The target is the RiboL-PSP-HEPN domain-containing protein from Panagrolaimus sp. PS1159.

Target sequence: MDSDSIKGIVNHTFVLQLLTKGTEQLRRIFRERWDILRTINLDFTEWKNDELSGKELIKLCNSVQSNKKGKVFTLDQSIFKKFKEGKIDFWDITVSNSAIQVVSAAICNLGISTNKKEDKLISDLRVVRNDVVHEKDSKLTEAQFVKYWDRVERVV

Starting minibinder sequence: SDLMQELIKYVLQHKAIKKSIAKLPPEQQKKAQEAIDKIAAGADGKISIEEVIAALKEVADEFKDDPNKNVRFFARNIQFAVELLTETNKRLN

Predicted starting complex, target first:
């Protein structure tokens, strides 16, 4: 591995490190929306960061899919595995976004609107994380580092 | 090796670290910059690569539990530098 390749990887990973600040915000939003769901639907219990909570989220996934004729959440098996474990503190941006989509759909099905500022934060984090992760060879030039760092910093 | 020394120099002067230091409270900003500068001065052949990595780990550990989120973020960037340098050193040796 040559010097320029290593430098490119360093740049890319520092931007990913900045993105981890956004993960904490997503986990908080999920917990808040889970609590909203619990106040409306007493079948759901406090999120306990364990497999029992994960089972409730999986049950919710199935319920949401059944109630939306012709529209289905497409979730990767790796995401379902993370849901089943129920340990939010190990959820990355992708898993966190997927969980928020499920609980938000459930809330909206019950007639409750979600916070628009939070929805924009969730969307912006997803877009910028996807752009960074899909950079060729997981490397950033110096110019790309500055661009992505400034862009991520404005979102998180 | 020459590649490891080049990488250490690049990482210690990286804009990510500079930007994270700039967000610290002024007293901690000075402390963090002085620590990084001291390590950089030693990394110019005066201490081993393993000693550079150990010194950076000590910096990260000092700041990692601070109540200020910007201080913890600086610590995470330094800890990432430790992990990157450790893995690269292992692969090159």
């Amino acid at each position: 591995m040559d010097s320029d390749s290593i430098k490119g990887i360093v740049n890319h990973t520092f931007v990913l490190q900045l993105l981890t600040k956004g993960t904490e915000q997503l986990r908080r939003i999920f917990r808040e929306r889970w609590d909203i769901l619990r106040t409306i639907n007493l079948d759901f219990t406090e999120w306990k960061n364990d497999e029992l909570s994960g089972k409730e989220l999986i049950k919710l996934c199935n319920s949401v899919q059944s109630n939306k004729k012709g529209k289905v959440f497409t979730l990767d098996q790796s995401i379902f595995k993370k849901f089943k474990e129920g340990k939010i503190d190990f959820w990355d941006i992708t898993v966190s976004n997927s969980a928020i989509q499920v609980v938000s759909a459930a809330i909206c099905n019950l007639g409750i609107s979600t916070n628009k500022k939070e929805d924009k934060l969730i969307s912006d984090l997803r877009v910028v994380r996807n752009d960074v992760v899909h950079e060729k060879d997981s490397k950033l030039t110096e110019a790309q580092f500055v661009k992505y760092w400034d862009r991520v910093e404005r979102v998180v | 090796s020459d590649l490891m020394q080049e990488l250490i120099k690049y990482v210690l002067q990286h804009k990510a670290i500079k930007k994270s230091i700039a967000k610290l409270p002024p007293e901690q900003q000075k402390k963090a910059q002085e620590a990084i500068d001291k390590i950089a001065a030693g990394a110019d052949g005066k201490i081993s690569i393993e000693e550079v990595i150990a010194a950076l780990k000590e910096v990260a550990d000092e700041f990692k539990d601070d109540p200020n989120k910007n201080v913890r973020f600086f610590a995470r960037n330094i800890q990432f530098a430790v992990e990157l340098l450790t893995e690269t050193n292992k692969r090159l040796n």

All structures and binding effects described here were predicted by computation, not measured experimentally.

The first variant combined Leu3Gln, Leu12Val, Lys15Leu and Glu58Lys. It outperformed the starting design in silico and became the baseline. In the binder's second helix, Leu15 kept the old lysine's contact with target Phe145, plausibly offering that ring a better nonpolar partner. Gln3, in the first helix, traded packing on target Ser3 and Ile6 for a hydrogen bond to the backbone of Met1. Positions 12 and 58 made no lasting target contact, and no single mutation could be credited.

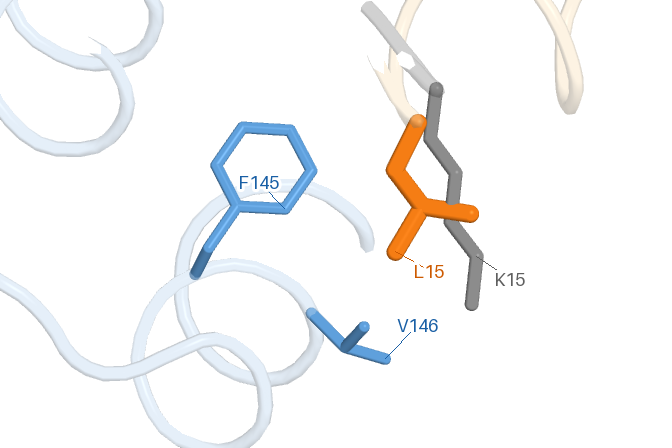
Lys15Leu beside target Phe145 and Val146, with the old side chain in gray, the new in orange and target residues in blue. In every panel, a dashed line is a polar contact in that particular model; the text goes by what most predictions agree on, which may be fewer bonds.

His14Ile with Phe80Asn came out far behind in the prediction, and no reliable binding arrangement emerged. The binder's loop residue His14 had hydrogen-bonded to target Asn11 and touched Phe14 and Phe145. Phe80, in the fifth helix, had rested against target Phe14, Gln17, Leu18 and Trp149. Isoleucine's side chain cannot hydrogen-bond and asparagine is small and polar, so either change could have been costly.

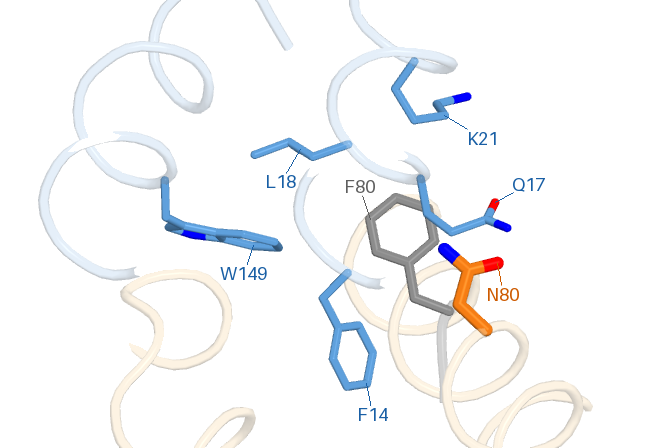
Phe80Asn with target Phe14, Gln17, Leu18, Lys21 and Trp149.

Phe73Thr and Thr88Val, both in the fifth helix, were superior by the score and joined the baseline. Phe73 had packed against target Leu18, Trp149 and Glu153, whereas threonine only grazed Glu153. Removing the ring may have let its neighbors settle: binder Arg76 replaced Lys23 as the salt-bridge partner of Glu153, Phe80 reached target Lys21, and Glu83 hydrogen-bonded to target Gln17. Position 88 had no persistent target contact, though its contribution could not be excluded.

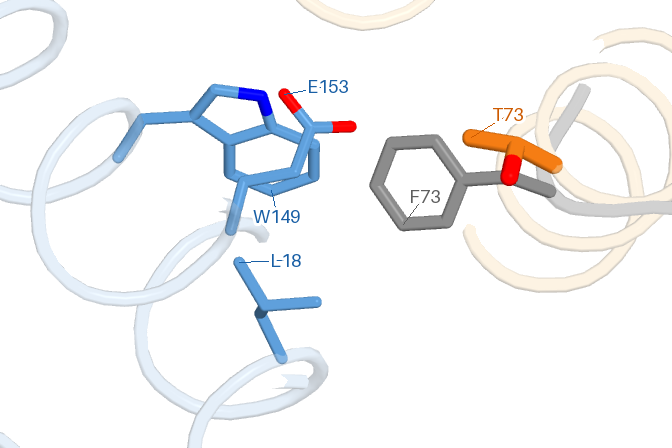
Phe73Thr near target Leu18, Trp149 and Glu153.

Leu15Gln plus Glu83Arg left the prediction essentially unchanged, so the baseline stood. Gln15 still lay against target Phe145 and added a hydrogen bond to Glu142, while Arg83 touched target Gln17 without the glutamate's hydrogen bond. The gain and loss may have canceled.

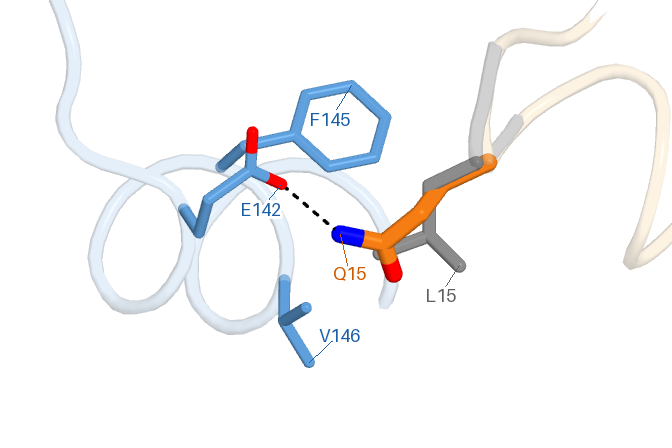
Leu15Gln beside target Glu142, Phe145 and Val146.

A variant carrying Lys19Glu, Lys23Glu, Phe80Met and Ala81Val underperformed badly in silico and could not be placed on the target with confidence. Binder Lys19 had packed on target Trp149 and paired with Asp150, and Lys23 had sat near Glu153, so the new glutamates probably faced like charges. Methionine also removed the ring at position 80, while valine added bulk where alanine had brushed target Phe14.

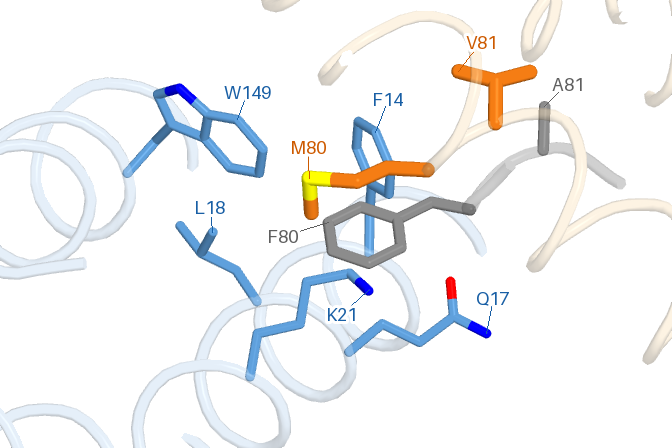
Phe80Met and Ala81Val with target Phe14, Gln17, Leu18, Lys21 and Trp149.

Tyr10Phe, Ala16Arg, Glu83Gln and Leu84Ala were together predicted to destabilize the complex greatly. Binder Ala16 had nestled against target Phe14, Phe145 and Trp149. Arginine, probably too long and polar for that spot, only skimmed Trp149 and Asp150, and the salt bridge from binder Lys19 disappeared. Phe10 lost the tyrosine's hydrogen bonds to target Asn11 and Glu142, and Gln83 lost the bond to Gln17. Ala84 retained the leucine's target partners, Val10, Thr13 and Phe14.

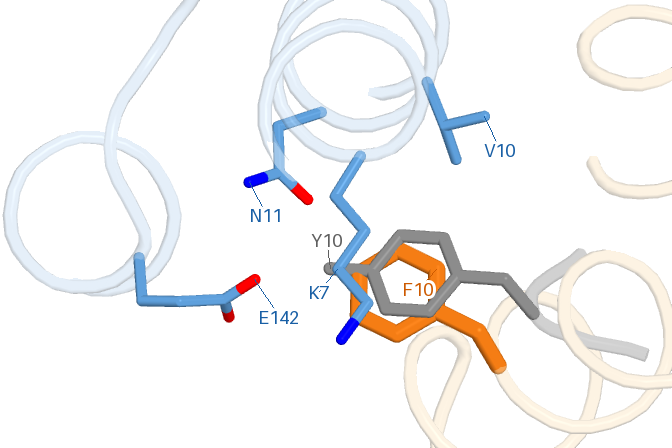
Tyr10Phe among target Lys7, Val10, Asn11 and Glu142.

Gln3Ala, Tyr10Phe, Ala81Ser and Leu84Ala scored about level with the baseline and were not kept. Ala3 let go of the target, Phe10 again lacked the hydrogen bonds, and positions 81 and 84 kept their partners. Since Tyr10Phe and Leu84Ala were tolerated here, the previous loss more likely arose from Ala16Arg or Glu83Gln.

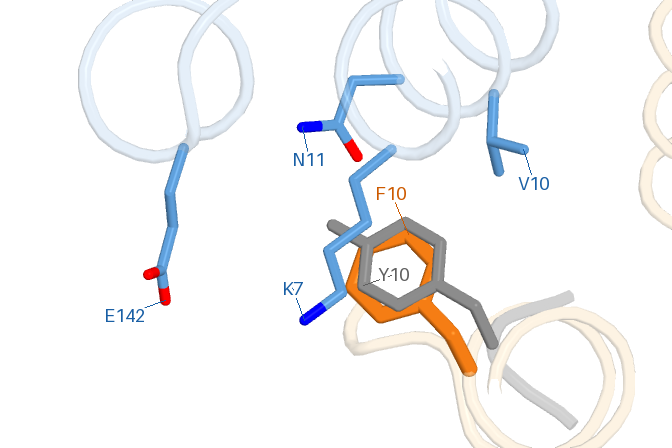
Tyr10Phe with target Lys7, Val10, Asn11 and Glu142.

The combination of Gln3Lys, Tyr10Phe, Lys19Arg and Phe80Ala was inferior by the score. Lys3 preserved the bond to the target's Met1 backbone, and Arg19 preserved the salt bridge to Asp150 but left Trp149. Phe10 behaved as before. Ala80 reached only target Phe14, giving up Gln17, Leu18, Lys21 and Trp149, which made the missing ring the likeliest cause.

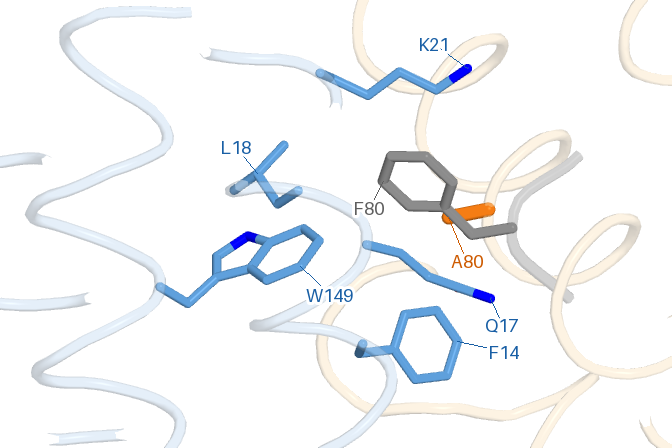
Phe80Ala with target Phe14, Gln17, Leu18, Lys21 and Trp149.

With Ala16Val and Phe80His, the design fell far behind in the prediction. Val16 touched the same aromatic target residues as alanine, but its branched side chain may have fitted less well, since neighboring Leu15 lost target Phe145. The smaller, more polar ring of His80 kept target Phe14, Gln17 and Lys21 but missed the hydrophobic Leu18 and Trp149.

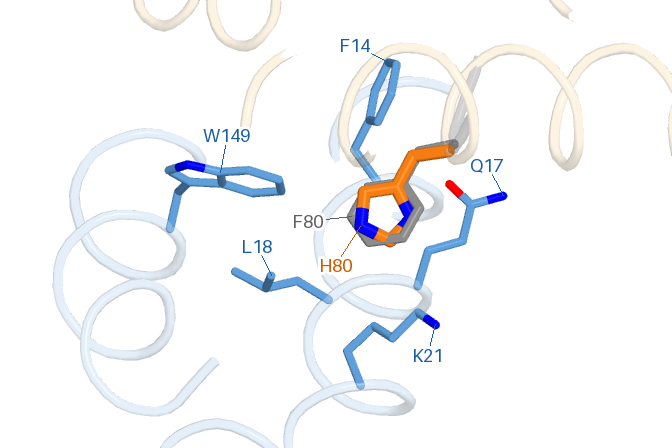
Phe80His with target Phe14, Gln17, Leu18, Lys21 and Trp149.

His14Lys paired with Ala16Met underperformed the baseline in silico. Lys14 stayed on target Phe14 and Phe145, exchanging the hydrogen bond to Asn11 for a salt bridge to Glu142. Met16 made no stable target contact, suggesting that a longer side chain, even a nonpolar one, could not occupy the alanine's niche.

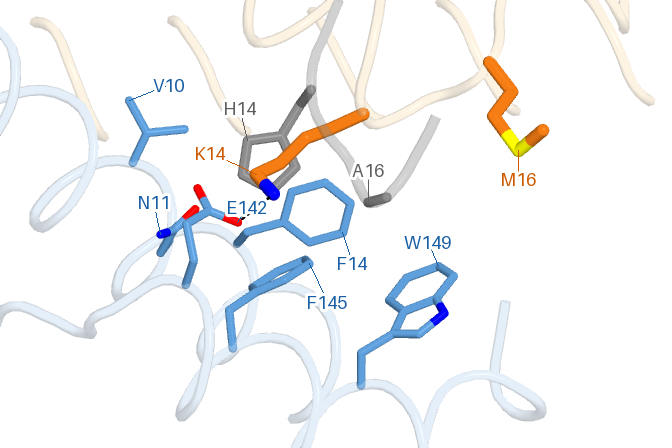
His14Lys and Ala16Met with target Val10, Asn11, Phe14, Glu142, Phe145 and Trp149.

Ala40Val and Ala43Val made no appreciable difference to the score and were not retained. Both sat in the binder's third helix and held no contact with the target before or after, so the added nonpolar bulk apparently had little to offer the interface.

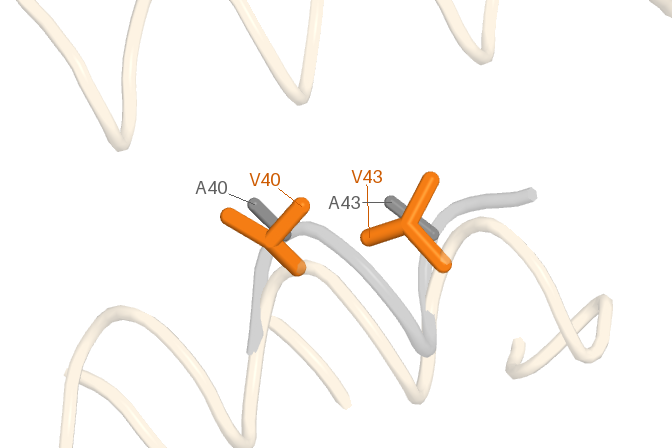
Ala40Val and Ala43Val, with no target residue near enough to be drawn.

Leu15Tyr, Ala16Ser, Phe80Tyr and Ala81Leu proved far inferior by the score. Tyr15 spread from target Phe145 to Val146, Trp149 and Asp150, hydrogen-bonding to the aspartate, and Leu81 packed on target Phe14. However, Ser16 kept only Trp149, Tyr80 lost Gln17 and Trp149, and binder Arg76 lost its salt bridge. New contacts seemingly could not compensate for disturbing the fit around the target's aromatic residues.

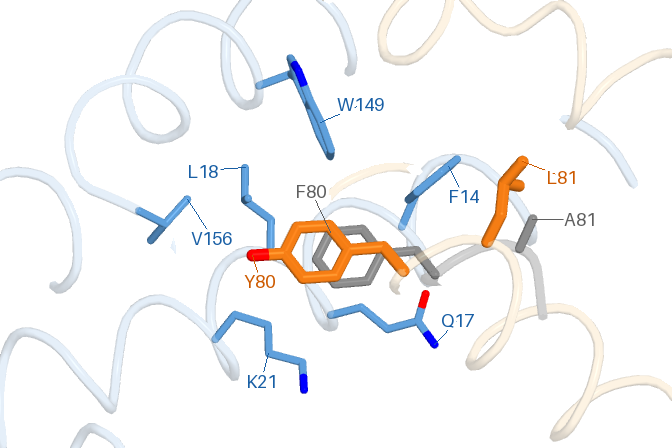
Phe80Tyr and Ala81Leu with target Phe14, Gln17, Leu18, Lys21, Trp149 and Val156.

Tyr10Asn with Leu84Gln came out roughly even in the prediction, leaving the baseline in place. Asn10 abandoned all the tyrosine's partners and touched target Ile6 instead. Gln84 lost target Val10, kept Thr13 and Phe14, and hydrogen-bonded to Gln17. That bond may have offset some lost packing, but the tyrosine again appeared replaceable.

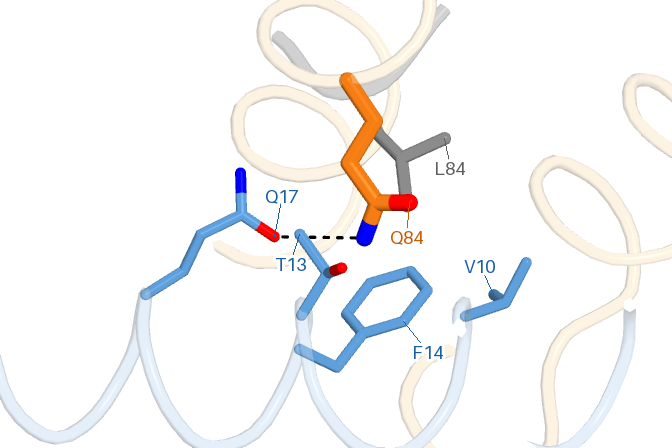
Leu84Gln beside target Val10, Thr13, Phe14 and Gln17.

Glu6Thr and Asn77Gln were predicted to destabilize the complex severely, and no dependable model of the bound state resulted. Binder Glu6 had hydrogen-bonded to target Ser3, and Asn77 had lain against target Trp149. Threonine might have been too short and glutamine too long, but those modest contacts did not explain so large a drop.

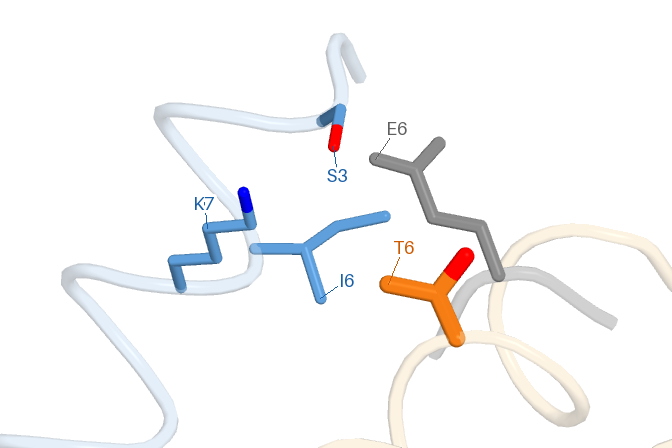
Glu6Thr near target Ser3, Ile6 and Lys7.

Glu6Ser, Leu7Lys, Leu15Ala and Phe80Lys underperformed by a wide margin in silico. Ser6 lost target Ser3, while the binder's new Lys7 and Ala15 still touched Ile6 and Phe145, respectively. Lys80 lay along target Thr13, Phe14 and Gln17, away from Leu18, Lys21 and Trp149. A flexible, charged chain was probably a poor substitute for a ring on that largely hydrophobic patch.

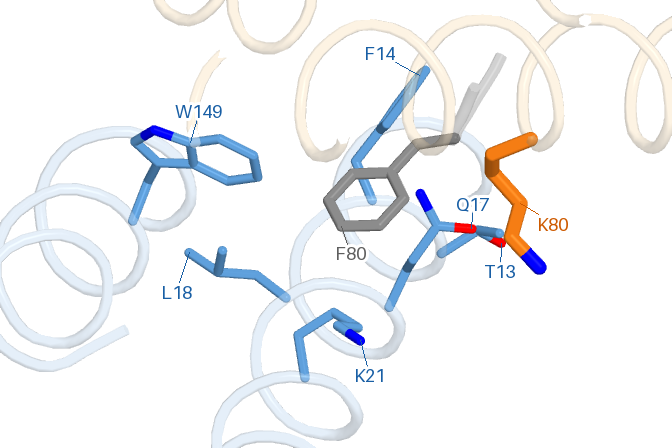
Phe80Lys with target Thr13, Phe14, Gln17, Leu18, Lys21 and Trp149.

The best design came from the third variant and carried Leu3Gln, Leu12Val, Lys15Leu, Glu58Lys, Phe73Thr and Thr88Val. It came out far ahead of the start in the prediction, with a confidently modelled interface.

Final sequence: SDQMQELIKYVVQHLAIKKSIAKLPPEQQKKAQEAIDKIAAGADGKISIEEVIAALKKVADEFKDDPNKNVRTFARNIQFAVELLTEVNKRLN

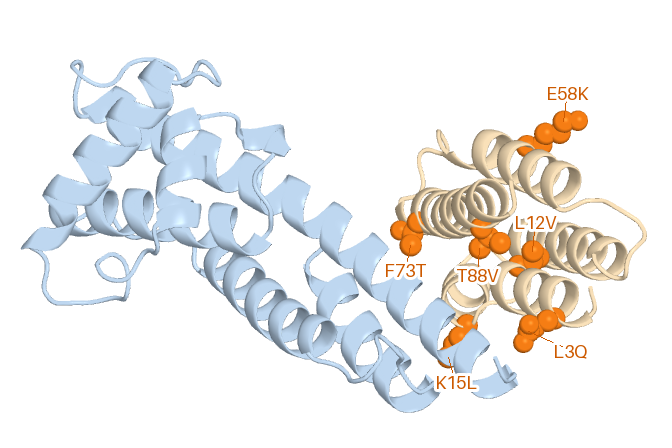
The final complex, with the target in pale blue, the binder in pale orange and side chains that differ from the start as orange spheres.

For this target, the predictions favored a close fit around Phe14, Leu18, Phe145 and Trp149, supplied chiefly by phenylalanine at binder position 80 and a small, nonpolar alanine at 16. Every variant that replaced either fell behind, although none changed them alone. The favored surroundings were His14, Leu15 and Asn77 against the target's aromatic rings, and threonine rather than a bulky ring at 73. Positive side chains at binder positions 19 and 76 suited target Asp150 and Glu153, and Glu6 was best left paired with target Ser3. Binder positions 3, 10, 83 and 84 appeared more tolerant, and glutamine was accepted at 15. The predictions argued against larger or polar residues at 16, any of the tested replacements at 80, and glutamates facing the target's acidic patch.